Interviewer: What surface does this binder cover?

Designer: A patch of large ribosomal subunit protein bL9 where helices meet a strand, with leucines and threonines bordered by acidic side chains. The binder is a helical miniprotein of 71 residues. Structures and binding outcomes here are all computed, never measured.

Interviewer: The target sequence is: MSGSWQLQAGCNERLQMTMMMLFLRDVPDKARAGEVRRVSRGYARNYLLPKGLAEIATDETLKRLDKVKAAGDAERARETQVVEELAEALDNLTVTIEGRVTPTGRYYGAISGIRIADALGELLEREIDRRITNAVEPIREPGEYEVVLNLSSEIRATVNVIAAIEE

The starting binder, our first baseline, is: DARLARLERLLEFMERLVAKLFEEYLEAVESGSGEERKILRNLIKHIRVAILIYKRIQRIRREEARREASQ

A model of the two together, with the target as the first chain:
């Protein structure tokens, strides 16, 4: 009798003395940011809440977190789609760039990655981020070149550059 | 107009490239190489670019004609 009632009462009292907390920051040996953990009410009230390390995990709080995560994931997916579409337009695209050559057949000024990016933007009537050509070696002689463009850390495109002689 | 002349040279280059790619497509189809779909995709890409250049040239010519008519 008393053991069953005392255990049940003690269990209920212990649950009433804990709180579900959404951690906003990493707390060593307790939780990482974004985790939901049950902690003592005293720990929450006297440490986590005053220091802004966590907030009370309610249905409303959890719905906000889910909504923010979903919106962020959707935005990143849309951004990836835009980059993938640009990569499709650029991949295997051929562009010609002209330059004046010396008597030895080398360009007076090397054809830079920036000139290639500008030519591609003009060709497609689109704004092209010049940084996609950061790894591109300048072209110093007429010829045909395969140029790799890094549109993102994960997305690349290869264009064919025909470096021609300016009449 | 130097802008128009540059675009006309670019269109001429792109038209020759399209013709070359079209010949490569026909050869791939005839030989059964299995490359014809890839070449066709590339051909269509360059046709689209050629059309963009043509439209830009026509837009510039219309603007010049309008300007001359107003003088």
């Amino acid at each position: 009798m008393s053991g069953s009632w005392q255990l049940q009462a003690g269990c209920n009292e212990r649950l009433q003395m804990t709180m579900m907390m959404l951690f906003l920051r990493d707390v060593p040996d307790k939780a990482r940011a974004g985790e939901v953990r049950r902690v003592s009410r005293g720990y929450a009230r006297n440490y986590l809440l005053p220091k802004g390390l966590a907030e009370i995990a309610t249905d409303e709080t959890l719905k906000r977190l889910d909504k923010v995560k979903a919106a962020g994931d959707a935005e990143r997916a849309r951004e990836t789609q835009v980059v993938e579409e640009l990569a499709e337009a650029l991949d295997n695209l051929t562009v010609t760039i002209e330059g004046r050559v010396t008597p030895t057949g080398r360009y007076y000024g090397a054809i830079s990655g920036i000139r290639i990016a500008d030519a591609l933007g003009e060709l497609l009537e689109r704004e092209i981020d010049r940084r996609i050509t950061n790894a591109v070696e300048p072209i110093r002689e007429p010829g045909e070149y395969e140029v790799v463009l890094n549109l993102s850390s994960e997305i690349r495109a290869t264009v064919n550059v025909i470096a021609a002689i300016e009449e | 107009d130097a802008r128009l002349a540059r675009l006309e040279r670019l269109l001429e280059f792109m038209e020759r490239l399209v013709a070359k790619l079209f010949e490569e497509y026909l050869e791939a189809v005839e030989s059964g190489s299995g490359e014809e779909r890839k070449i066709l995709r590339n051909l269509i890409k360059h046709i689209r670019v050629a059309i963009l250049i043509y439209k830009r040239i026509q837009r510039i010519r219309r603007e010049e004609a309008r300007r001359e008519a107003s003088q």

What comes of phenylalanine in place of both Leu10 and Arg59 on the binder?

Designer: Predicted affinity is lower. Phe10 keeps leucine's contact with target Leu123 and adds target Val95 and Thr96, but position 59 loses its salt bridge to target Glu125. The extra packing may not repay that loss.

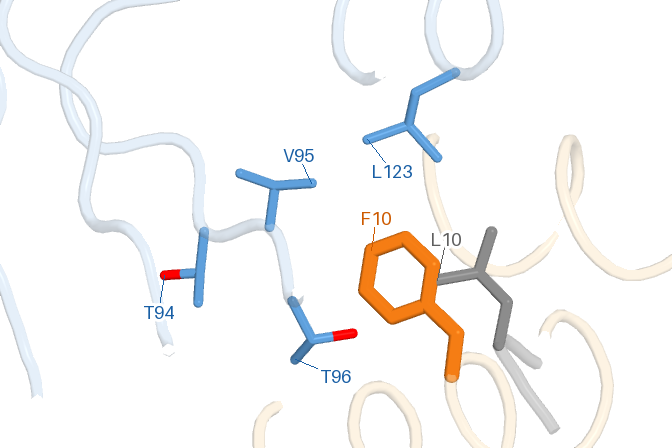
Phenylalanine in place of Leu10 near target Val95, Thr96 and Leu123, with the old side chain gray, the new orange and target residues blue. Throughout, dashed lines are the polar contacts of just the one model drawn; the text follows the consensus of the predictions, so the two can differ.

Interviewer: Leucine in place of Phe13, with phenylalanine in place of Lys45?

Designer: Predicted affinity is much lower. In the baseline, Phe13 rests on target Thr94, Thr96 and Ile162, while Lys45 hydrogen-bonds to the target backbone at Glu88 and Asp91. Phenylalanine cannot donate those bonds, a possible cause, though the variant's placement is uncertain.

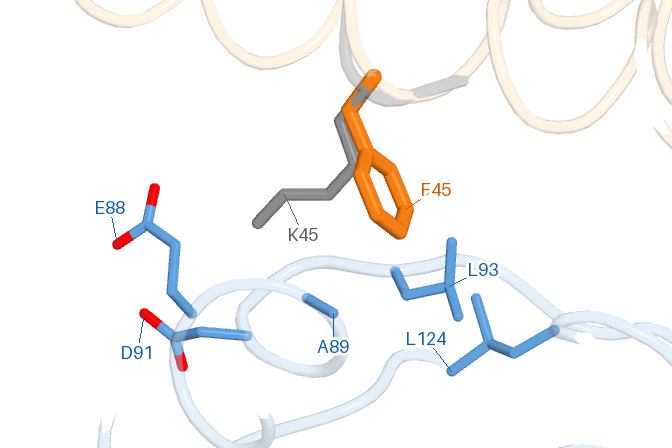
Phenylalanine in place of Lys45, overlaid on the earlier pose near target Glu88 and Asp91.

Interviewer: Isoleucine in place of Leu52, and lysine in place of Arg59?

Designer: This pair has lower predicted affinity. Leu52 ordinarily lies against target Leu124, and Arg59 pairs with target Glu125. Both changes preserve chemical character, so shape and reach may matter, but the new contacts cannot be read reliably.

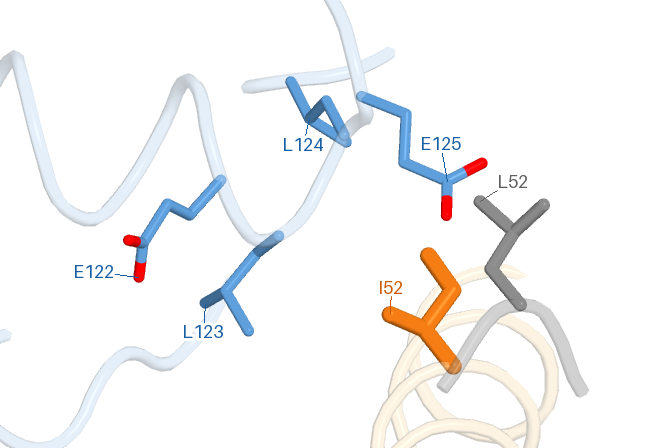
Isoleucine in place of Leu52, near target Leu124.

Interviewer: Methionine in place of Phe13, plus tyrosine in place of Arg56?

Designer: Affinity is predicted to be far lower. Arg56 forms a salt bridge with target Glu125 and a hydrogen bond to target Glu122's backbone. Losing its charge could hurt, although no dependable binding geometry emerges to show that.

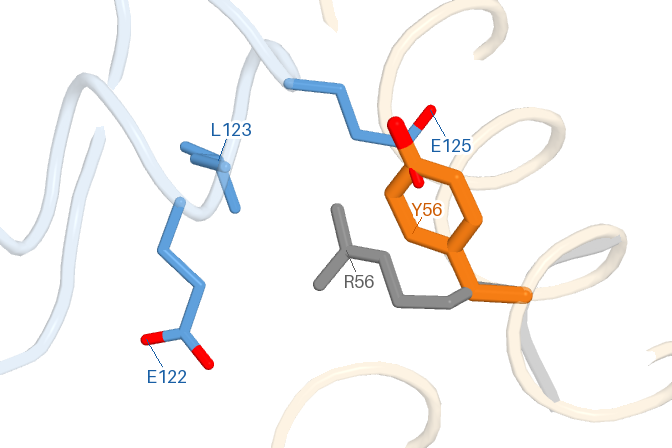
Tyrosine in place of Arg56, superimposed on the earlier pose near target Glu122 and Glu125.

Interviewer: What about valine in place of Phe13 and glycine in place of Arg56?

Designer: Again predicted affinity is much lower, and the docking is unclear. Valine offers less surface than the ring, while glycine removes the charge facing target Glu125 and may loosen the second helix.

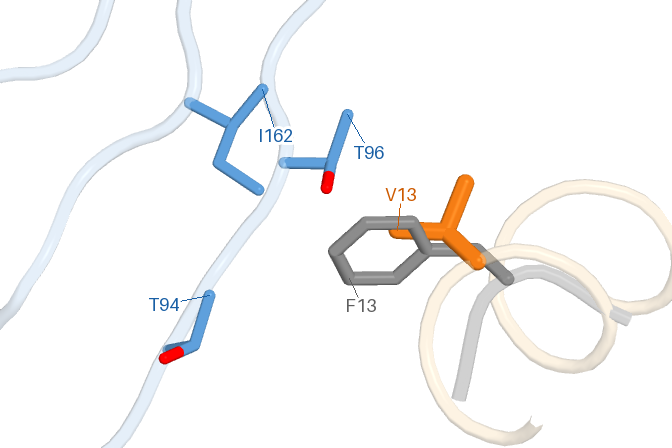
Valine in place of Phe13, near target Thr94, Thr96 and Ile162.

Interviewer: Glutamine in place of Lys45, with tyrosine in place of Arg59?

Designer: That gives far lower predicted affinity, without a trustworthy pose. Both original residues bring positive charge to an acidic surface, so neutralizing them plausibly weakens the attraction.

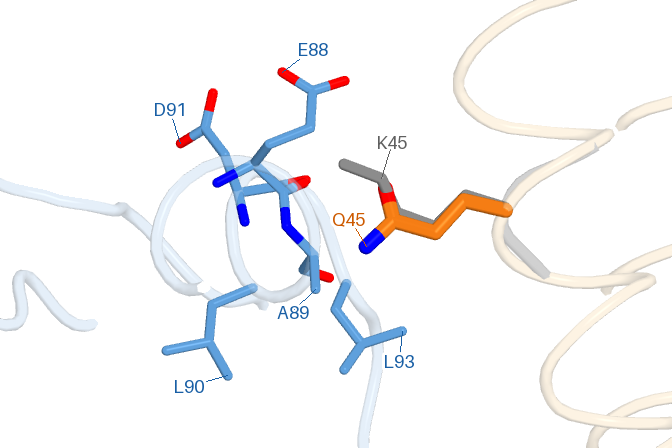
Glutamine in place of Lys45, laid onto the earlier pose near target Glu88 and Asp91.

Interviewer: Phenylalanine in place of Arg56, and lysine in place of Arg59?

Designer: Modelled affinity is much lower. Both arginines pair with target Glu125; phenylalanine cannot, and lysine may be a poor substitute. That is inference, since the variant's contacts are unresolved.

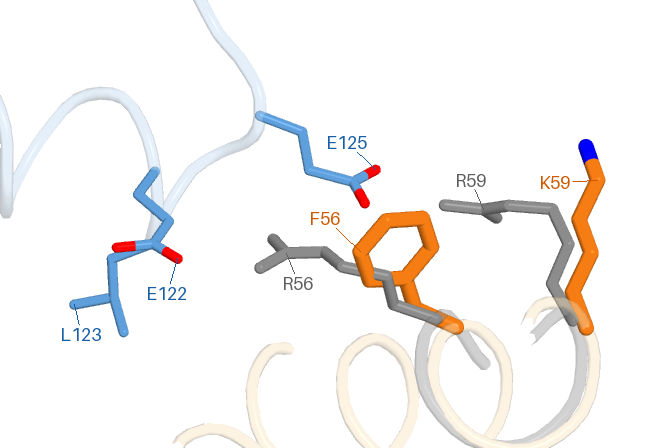
Phenylalanine in place of Arg56 and lysine in place of Arg59, overlaid on the earlier pose near target Glu125.

Interviewer: Tryptophan in place of His46, alongside methionine in place of Ile53?

Designer: Predicted affinity falls sharply. His46 sits against target Leu93 and hydrogen-bonds to target Thr94's backbone, while Ile53 meets target Leu123. Tryptophan may be too bulky there, though the complex is too uncertain to tell.

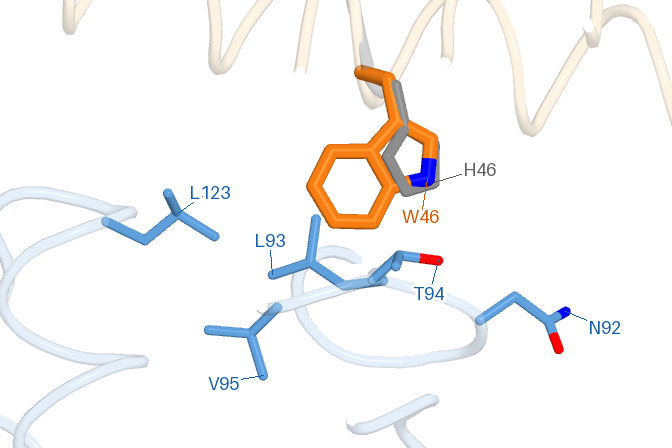
Tryptophan in place of His46, superimposed on the earlier pose near target Leu93 and Thr94.

Interviewer: Methionine in place of Leu17, and alanine in place of Arg59?

Designer: Expected affinity is far lower, with no convincing placement. Leu17's fit against target Thr94 may be disturbed, and alanine cannot supply the salt bridge to target Glu125.

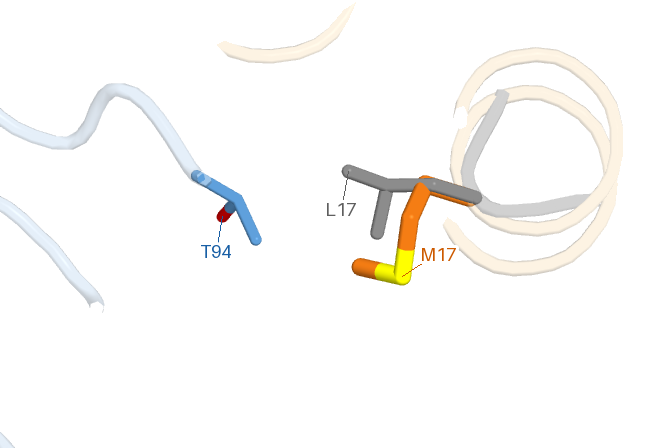
Methionine in place of Leu17, laid onto the earlier pose near target Thr94.

Interviewer: Phenylalanine in place of Met14, with methionine in place of His46?

Designer: The prediction is much lower affinity. A rigid ring replaces the flexible chain touching target Leu123, and histidine's hydrogen-bonding group disappears. Either could be responsible, and the new arrangement is unclear.

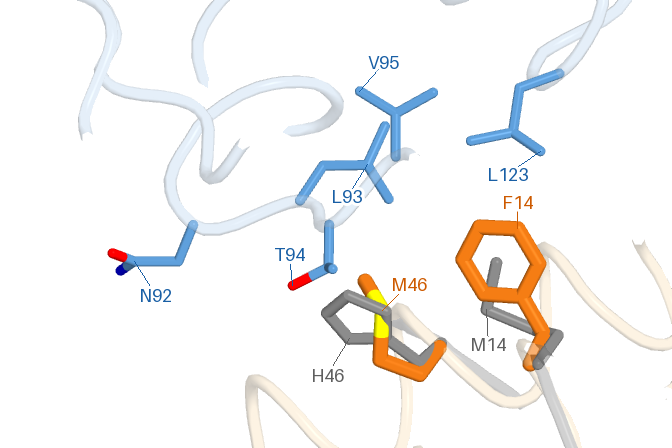
Phenylalanine in place of Met14 and methionine in place of His46, overlaid on the earlier pose near target Thr94 and Leu123.

Interviewer: Phenylalanine in place of Leu52, plus alanine in place of Arg59?

Designer: Predicted affinity is far lower, so the starting binder remains the baseline. The ring might crowd target Leu124, where leucine fits, and alanine forfeits the pairing with target Glu125. No reliable structure supports either explanation directly.

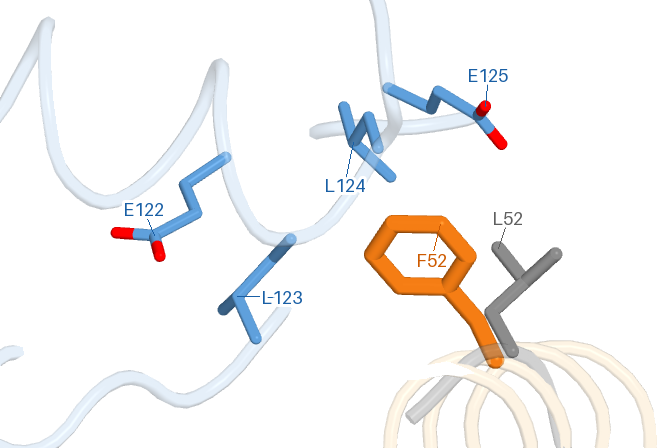
Phenylalanine in place of Leu52, near target Leu124 and Glu125.

Interviewer: Glycine in place of Phe13, and isoleucine in place of Asn42?

Designer: Predicted affinity is higher, and this becomes the baseline. Ile42 settles against target Asn92, which asparagine only grazes. Gly13 gives up the ring's contacts, yet Leu10 gains contact with target Glu122, and Arg56 adds a hydrogen bond to target Leu123's backbone. Removing the ring may let the helices seat differently, but neither change can be credited alone.

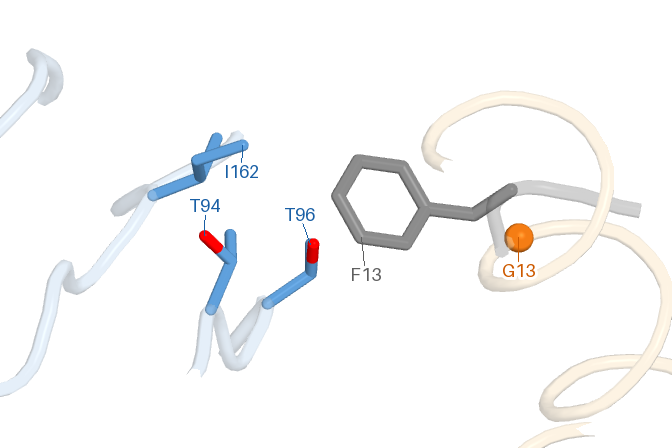
Glycine in place of Phe13, near target Thr94, Thr96 and Ile162.

Interviewer: Lysine in place of Arg3, with threonine in place of Leu17?

Designer: These give higher predicted affinity, and both carry forward. Position 3 has no lasting target contact either way. The smaller Thr17 still meets target Thr94, perhaps suiting that partly polar neighbor, and Ile53 regains its original packing against target Leu123.

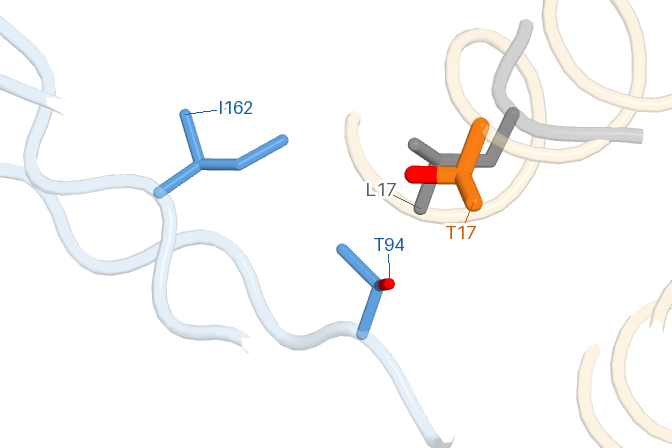
Threonine in place of Leu17, near target Thr94 and Ile162.

Interviewer: Threonine in place of Ile39, and leucine in place of Ile44?

Designer: Predicted affinity is essentially unchanged, so the baseline stands. Neither position consistently engages the target, before or after.

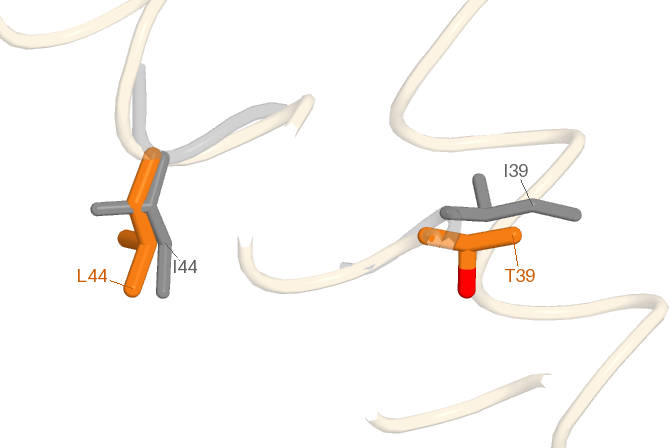
Threonine in place of Ile39 and leucine in place of Ile44, with no target residue close enough to draw.

Interviewer: Isoleucine in place of Val18, plus tryptophan in place of Tyr25?

Designer: Computed affinity stays about level, and neither is kept. Old and new side chains alike lack persistent contact with the target.

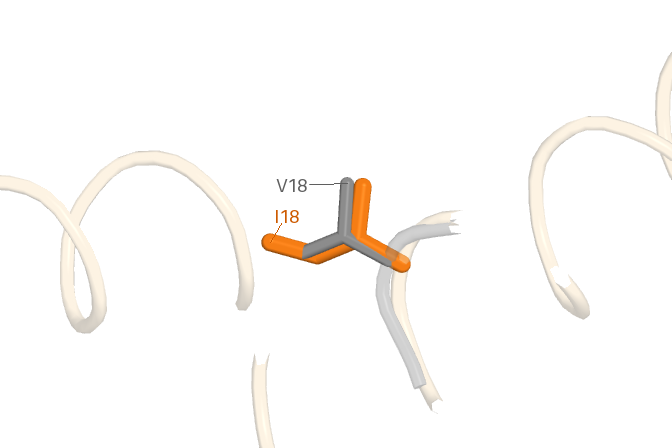
Isoleucine in place of Val18, with no target residue nearby.

Interviewer: Serine in place of Asp1, and leucine in place of Ile53?

Designer: Affinity is predicted to be higher, making this the baseline. The contacts don't explain it. Position 1 stays unengaged, Leu53 merely brushes target Leu123 where isoleucine packs against it, and Leu10 loses its contact with that residue.

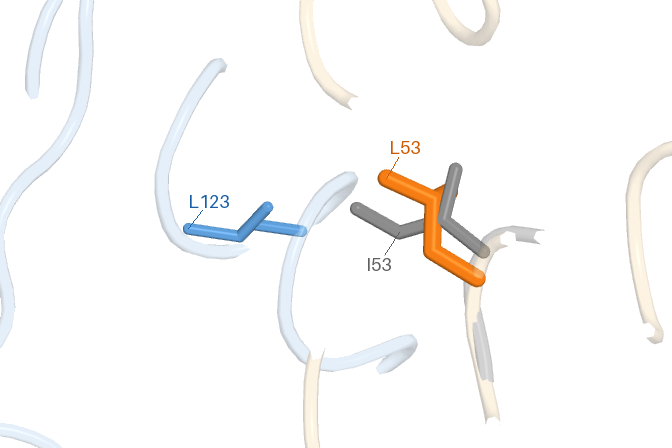
Leucine in place of Ile53, near target Leu123.

Interviewer: Tyrosine in place of both Lys20 and Lys45?

Designer: Predicted affinity is lower. Lys20's salt bridge to target Glu144, present in this baseline, disappears. Tyr45 lies against target Ala89 and Leu93 and bonds to the former's backbone, but loses lysine's backbone bonds to target Glu88 and Asp91. Added packing apparently cannot replace these charged side chains.

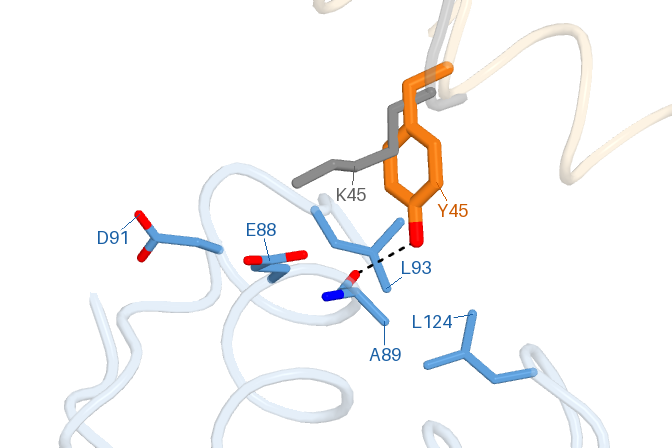
Tyrosine in place of Lys45, near target Glu88, Ala89, Asp91 and Leu93.

Interviewer: Glutamate in place of Val49, with lysine in place of Arg56?

Designer: This variant has much lower predicted affinity. Val49 nestles against target Leu123, whereas glutamate only skims target Leu93, Leu123 and Leu124, probably an unfavorable setting for a charge. Lys56 keeps arginine's contacts except the bond to target Leu123's backbone, and Leu7 newly touches target Glu122. Both changes may contribute.

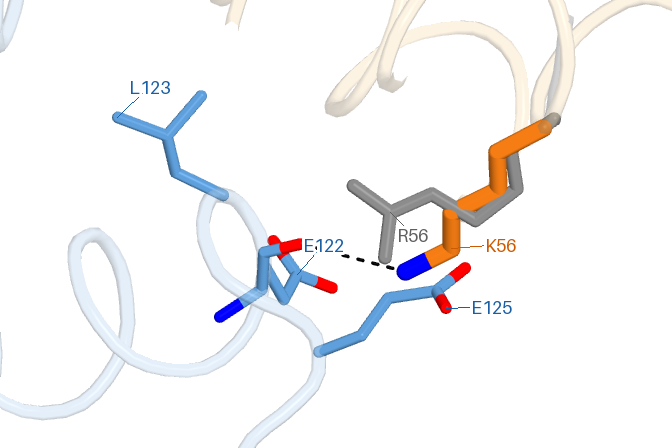
Lysine in place of Arg56, near target Glu122, Leu123 and Glu125.

Interviewer: Which design comes out best overall?

Designer: The one carrying Ser1, Lys3, Gly13, Thr17, Ile42 and Leu53. Its predicted affinity is far higher than the starting binder's, and its interface is modelled with confidence.

Its sequence is: SAKLARLERLLEGMERTVAKLFEEYLEAVESGSGEERKILRILIKHIRVAILLYKRIQRIRREEARREASQ

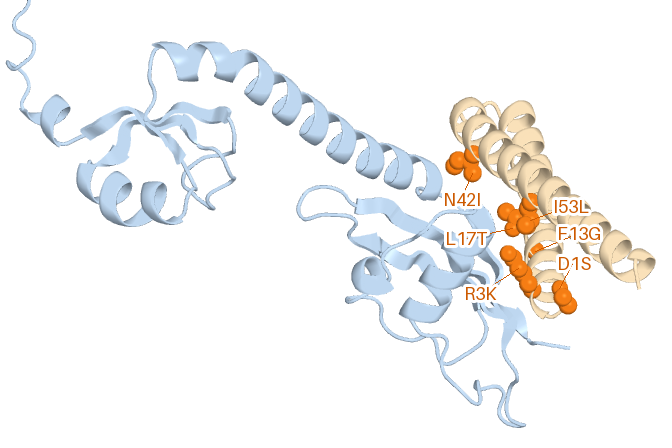
The final complex, with the target pale blue, the binder pale orange and side chains that differ from the start as orange spheres.

Interviewer: So what does this target want from a binder?

Designer: The predictions favor positive side chains around a modest hydrophobic center. Arg6 pairs with target Glu122, Lys20 with target Glu144, and Arg56 and Arg59 with target Glu125. Lys45, His46 and Arg56 hydrogen-bond to the target's backbone. Nonpolar Met14 and Val49 cover target Leu123, while Ile42 meets target Asn92 and the compact Thr17 meets target Thr94. Position 13 needs no ring, at least alongside Ile42.

Because the changes come in pairs, lessons about single positions remain inferences. Still, the predictions favor keeping the arginines at 56 and 59, the lysine at 45 and the histidine at 46, and avoiding new aromatic bulk at the interface or a negative charge against the target's leucines.